# Mutations in a minibinder against V-type ATP synthase subunit F

The binder covers a largely hydrophobic surface of V-type ATP synthase subunit F from Synergistota, formed by a helix near the N-terminus, neighbouring strands and loops, and a helical stretch near the C-terminus. The binder has 63 residues and meets this surface with two helices.

Target sequence: MKGFLISDNHDSLVLLRLAGIPGVEVHGPEETAAALEDVLANRPDVGVLVITEKAAAQVPAMVKTLRERGETPLLVEIPDRHGSMRQGDFLTRYIRDAIGVKIE

Starting binder sequence: SDAEEAAGLEVKIRQASTLIDSLIAMRKKASGGDKADLLDMIQRPARARQLVINELNEVRRRS

Folding the sequences together gives this model.
Amino acid sequence: MKGFLISDNHDSLVLLRLAGIPGVEVHGPEETAAALEDVLANRPDVGVLVITEKAAAQVPAMVKTLRERGETPLLVEIPDRHGSMRQGDFLTRYIRDAIGVKIE
Amino acid sequence: SDAEEAAGLEVKIRQASTLIDSLIAMRKKASGGDKADLLDMIQRPARARQLVINELNEVRRRS
């Protein structure tokens, strides 16, 4: 399965491109809804749909519907530039131990 | 500035961490081929997160 990002900001697009995950920048409810509809209609290989908190807030009914379906694409919401912290030794240890990625 | 550069890198680390945490939670509930696919989906942002951490450490060493 593949990932796809719908984002209101450039920083998350840069980050996800580093991870090999393509995306689009959207501003406002019309662009966000259109991007979401395009992924659902035209990108059946997307299994994980990543969306920023601000973009998700523009289309709350669509987000609710996707989460309630429980089917692919699975929706993941990531914080905006001023969102909450989710750092910790647990993630670093889990990544190293469970998936074998060297983290230096 | 170094402070602005560091702040941007910290945002990226938070975004990658949230994505990875969410994918881990999804993988725990998944079965069959989805479980393997989600493991692969975790590895790529995990590597990207580490690269951003390395860059942040470099910025902090300079300042």

All structures and mutational effects are computed, not measured by experiment. Each mutant is made from and compared with the working design, the best binder up to that point. Mutations are always in the binder and carry forward only where stated.

## The middle of the two helices

The mutant combining L23T and A48Y is far less likely to bind than the starting design, by the model. Originally, binder L23 touches target V48, and binder A48 sits against target L18 and A19. The mutant cannot be placed reliably on the target. Tyrosine may be too bulky, or threonine too short and polar, but the two effects cannot be separated.

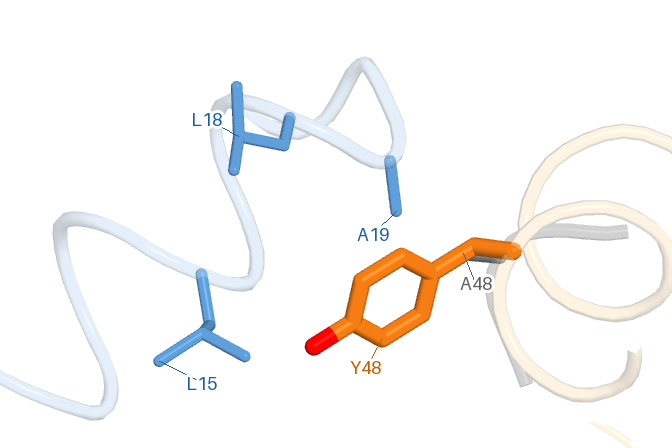
A48Y beside target L15, L18 and A19, with the old side chain in gray, the new one in orange and target residues in blue. These views use one predicted model apiece and draw its polar contacts as dashes; the text counts only contacts that most of the models share.

With I13R and R49F, predicted affinity decreases sharply. Binder position 13, previously without a steady partner, now reaches target G88. Binder F49 lies against target L15 and L91 but gives up the arginine's hydrogen bond to target T92, and several contacts along helix 1 rearrange. Added hydrophobic contact does not by itself ensure a better design.

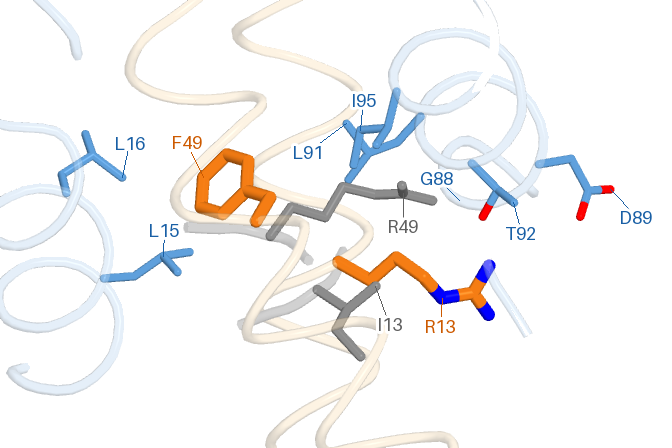
R49F and I13R with target L15, G88, L91 and T92.

The K12S and E55L mutant outperforms the starting design in silico and becomes the working design. Binder K12 spans target D11, V14 and L15, whereas serine touches only L15. Binder L55 meets target Y94 and I95, where glutamate has no consistent partner. The smaller residue or the new nonpolar contact could each help, but the whole binder also shifts and sheds some other contacts, so neither mutation can be credited alone.

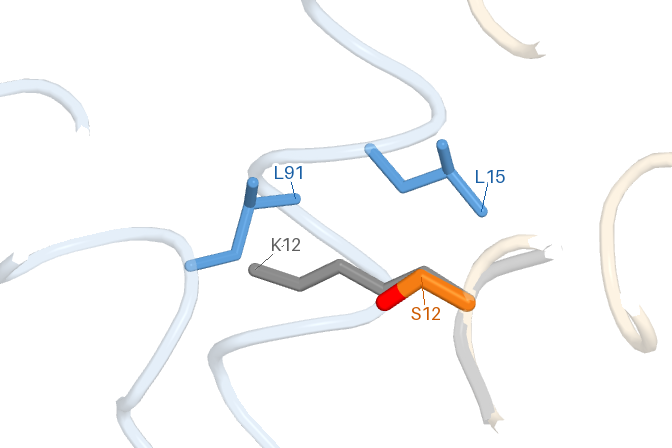
K12S near target L15 and L91, with the earlier binder superimposed on the new pose.

Introducing S12I and Q15I is predicted to destabilize the complex severely. Binder I12 extends beyond target L15 to R81 and L91. Binder Q15 rests on target I78 and P79 and hydrogen-bonds to the P79 backbone, while its replacement touches target L15 and I78. An isoleucine side chain cannot supply that bond, a plausible cost, although extra bulk at position 12 may also matter.

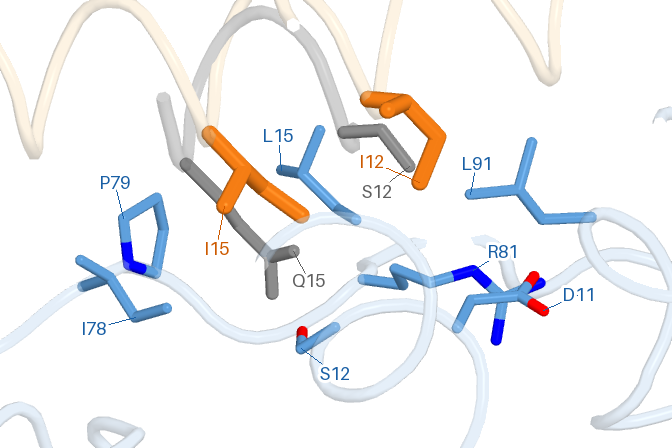
Q15I and S12I with target L15, I78, P79, R81 and L91.

## Helix 1 against the target strands

M26I together with S31K is predicted to be advantageous, and both enter the working design. Methionine at binder position 26 touches target L74 and V76, and isoleucine keeps only L74. Binder position 31 lies in a loop and has no lasting target contact as either residue. Elsewhere, binder L19 trades target V76 for V50, among other small changes. The branched isoleucine may seat the helix better, though the contacts do not establish this.

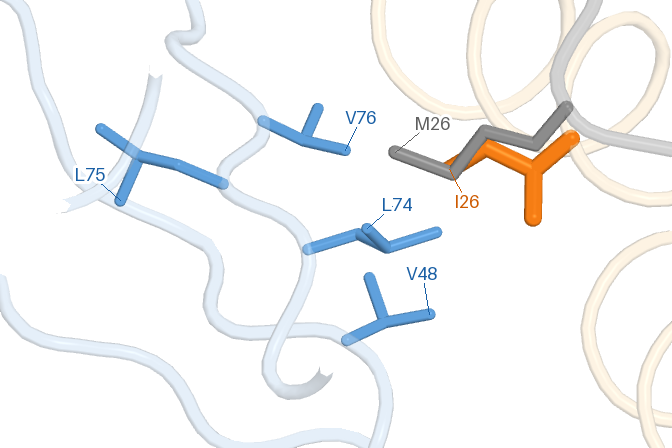
M26I with target V48, L74 and V76.

I26V alone causes a large decrease in predicted affinity. Binder I26 rests against target L74, which valine, one carbon smaller, hardly reaches. Both residues are hydrophobic and β-branched, so the loss probably reflects insufficient length, a reading consistent with the longer methionine also reaching L74.

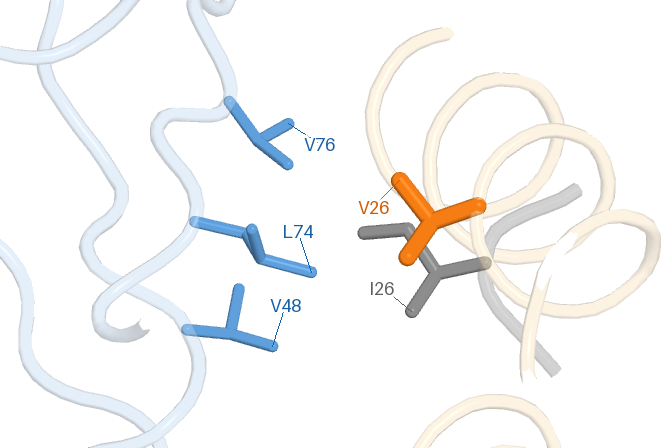
I26V with target V48, L74 and V76.

## Contacts with the target helices and the loop after I78

L51M is predicted to be tolerated, without a gain. Leucine and methionine at this binder position both merely graze target I95, which suggests that exchanging one nonpolar side chain for the other changes little at the interface.

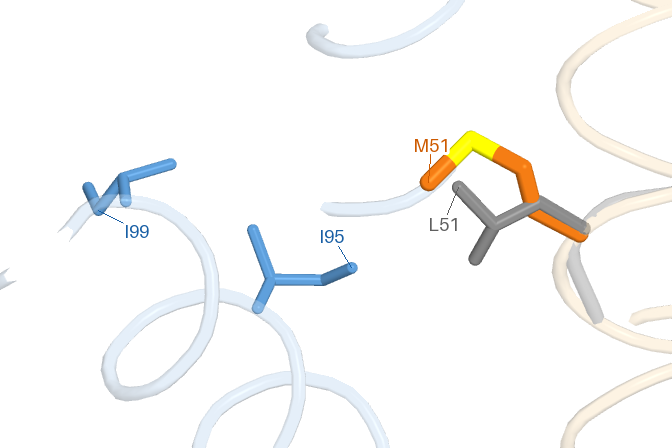
L51M near target I95 and I99.

The pair E4L and R44N is predicted to be highly damaging. In the working design, binder E4 lies against target F90 and binder R44 against target A19. No dependable arrangement emerges for the mutant, so its contacts are unknown. Asparagine lacks the long aliphatic stem of arginine, which may matter beside A19, but either mutation could be responsible.

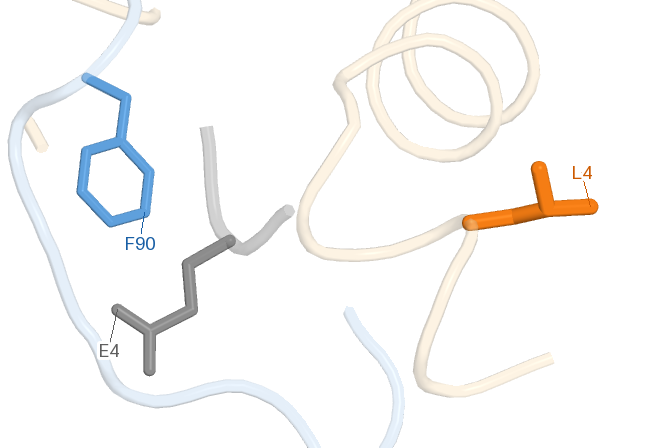
E4L beside target F90, with the mutant superimposed on the earlier design's pose.

A mutant carrying Q15V and M41I underperforms by a wide margin in silico. Binder V15 touches target L15 and I78 but loses the hydrogen bond to the target P79 backbone. Binder I41 retains target M1, K2 and V48 while losing G3, and binder S22 and I26 part from the strands. This second replacement of Q15 again points to the backbone bond, although neither mutant isolates it.

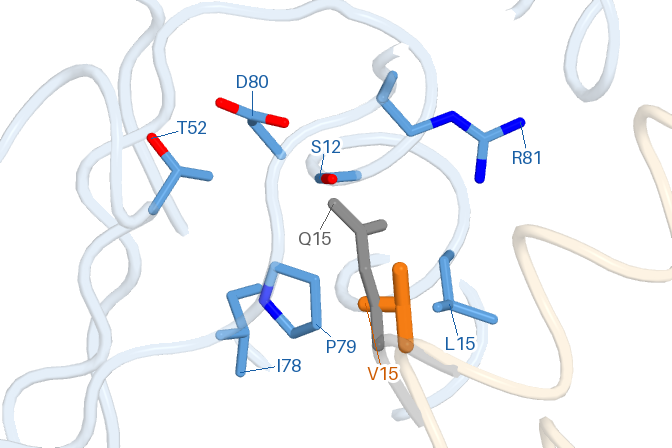
Q15V with target S12, L15, I78 and P79.

Predicted affinity is essentially unchanged by E5I and L55E. Binder I5 keeps target F90 and adds Y94. The restored glutamate at binder position 55 still touches target Y94, now hydrogen-bonds to it and reaches A98, while binder G8 and S12 gain hydrogen bonds to target R81. Leucine therefore seems dispensable at position 55, at least alongside I5.

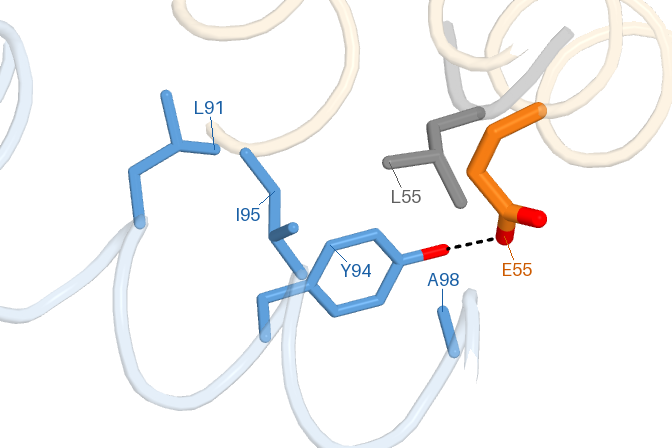
L55E with target Y94, I95 and A98.

With V11I and D37R, the binder is about as likely to bind as the working design, by the model. Either residue at binder position 11 leans on target R81. Binder D37 hydrogen-bonds to the backbone of target M1, whereas arginine simply lies against that residue. Neither the bond nor the negative charge appears essential here.

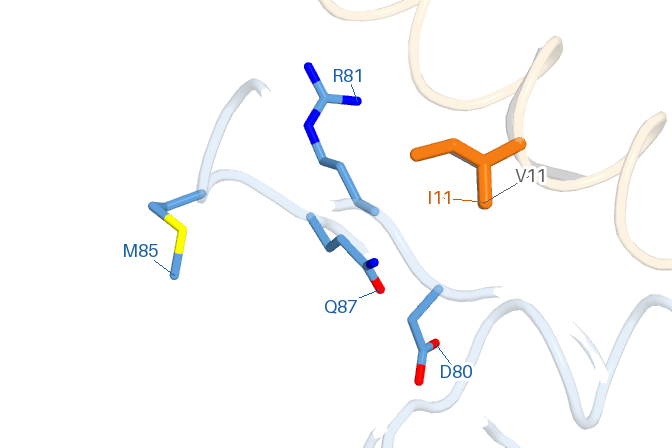
V11I with target D80, R81 and M85.

Combining L19Q with L51Y is predicted to destabilize the complex greatly. Binder L19 sits against target L16 and V50, while binder L51 only brushes target I95. The model finds no convincing placement for the mutant. A polar amide among those hydrophobic side chains is a likely cause, since burying it without hydrogen-bond partners is costly, but harm from the bulky tyrosine cannot be excluded.

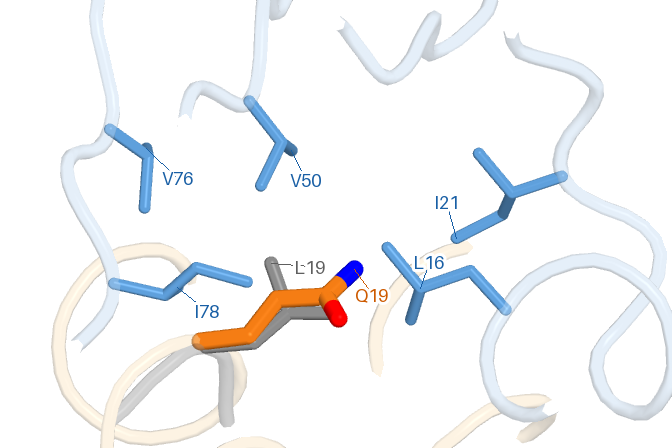
L19Q among target L16, I21, V50, V76 and I78.

The E5K and V11L mutant performs on a par with the working design in silico. Binder position 5 leaves target F90 and only skims Y94, while binder L11 extends from target R81 to P79 and D80. The changes may offset each other, or both positions may simply be permissive, as their earlier substitutions suggest.

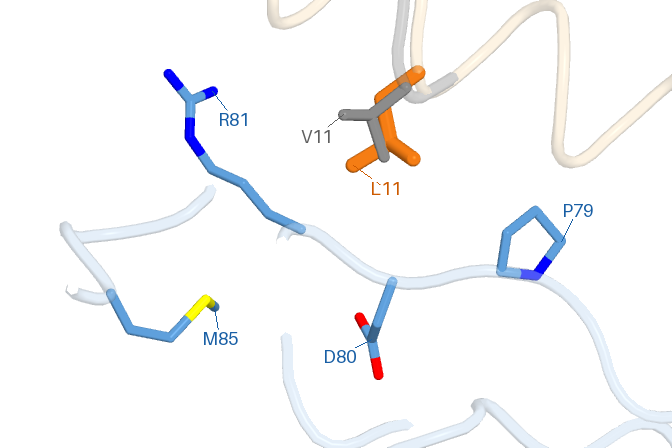
V11L with target P79, D80 and R81.

## Helix 2 beside target A19 and Y94

On its own, P45A increases predicted affinity, and it joins the working design. Binder P45 touches target A19, which alanine scarcely does, and binder M41 loses target G3 and V48. The contacts thus do not explain the gain. A reasonable inference is that helix 2 benefits, because proline lacks the backbone NH needed for helical hydrogen bonding and alanine strongly favors helices.

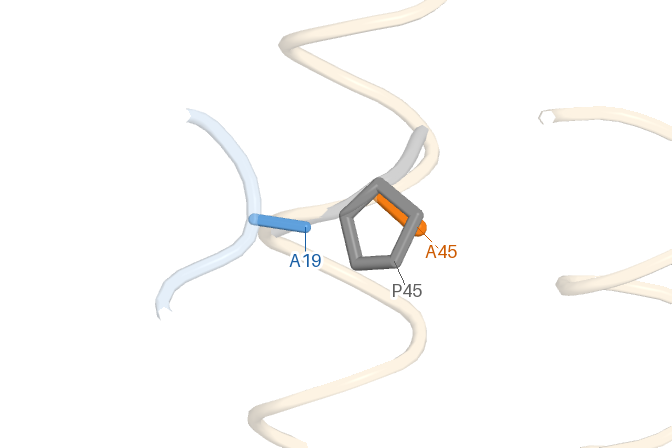
P45A beside target A19.

R44L with A45E makes the design much less likely to bind, by the model. Leucine keeps the arginine's contact with target A19, and glutamate touches A19 more fully than alanine does. Farther away, binder D34 gains a hydrogen bond to target M1 and binder E4 loses target F90. A carboxylate against a nonpolar surface may be unfavorable, as may the removal of arginine.

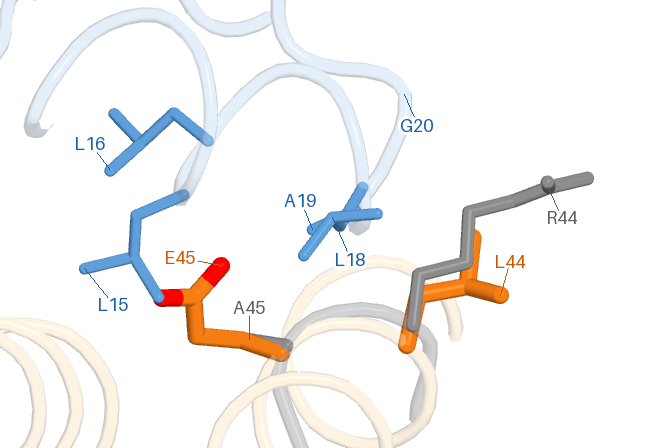
R44L and A45E with target L15, L18, A19 and G20.

The combination of E58Q and V59L is predicted to be neutral. Binder position 58 has no regular partner before or after, and position 59 loses its contact with target Y94. This end of helix 2 appears to contribute little.

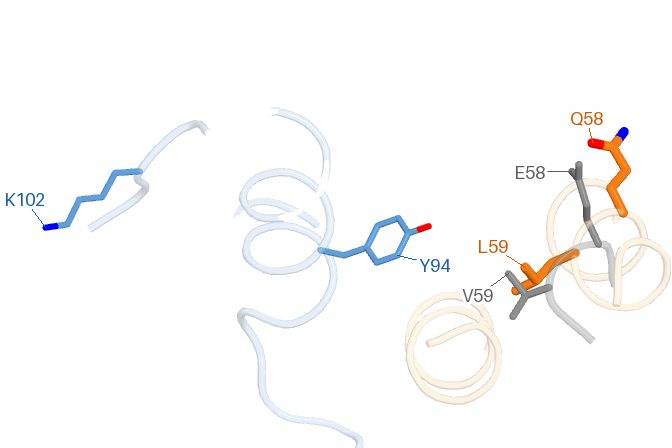
V59L and E58Q near target Y94 and K102.

## The interface as a whole

The best design overall carries K12S, M26I, S31K, P45A and E55L. It far outperforms the starting design in silico, and its interface is predicted with confidence.

Final binder sequence: SDAEEAAGLEVSIRQASTLIDSLIAIRKKAKGGDKADLLDMIQRAARARQLVINLLNEVRRRS

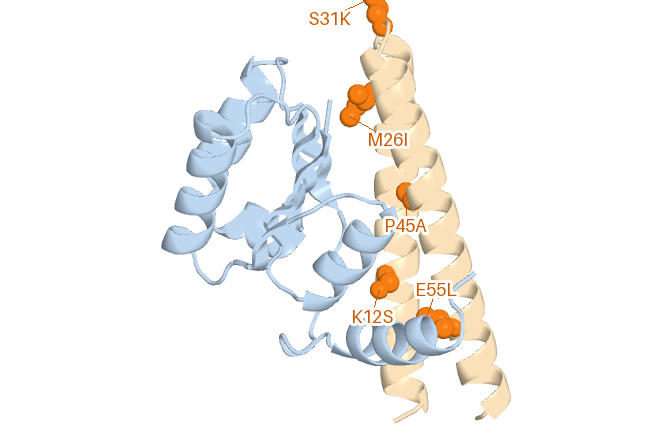
The final complex, with the target in pale blue, the binder in pale orange and side chains that differ from the start as orange spheres.

The predictions favor a first helix that lays hydrophobic side chains along the target: binder L19 against target L16, binder L23 against target V48, and a residue at position 26 long enough to reach target L74, such as isoleucine. They also favor glutamine at binder position 15, which in the final design hydrogen-bonds to target S12 and the P79 backbone. On helix 2, the preferred design has M41 against target M1 and K2, and R44, A45 and A48 facing the target helix that bears L18 and A19. Of these preferences, only those at positions 26 and 45 rest on single mutations.

Binder positions 5, 11, 37, 55, 58 and 59 appear more forgiving, and position 51 accepts methionine. The predictions argue against valine at 26 and proline at 45. With less certainty, because the mutations come in pairs, they disfavor nonpolar residues at 15, polar ones at 19 or 23, bulky ones at 12 or 48, glutamate at 45, and replacing R44 or R49.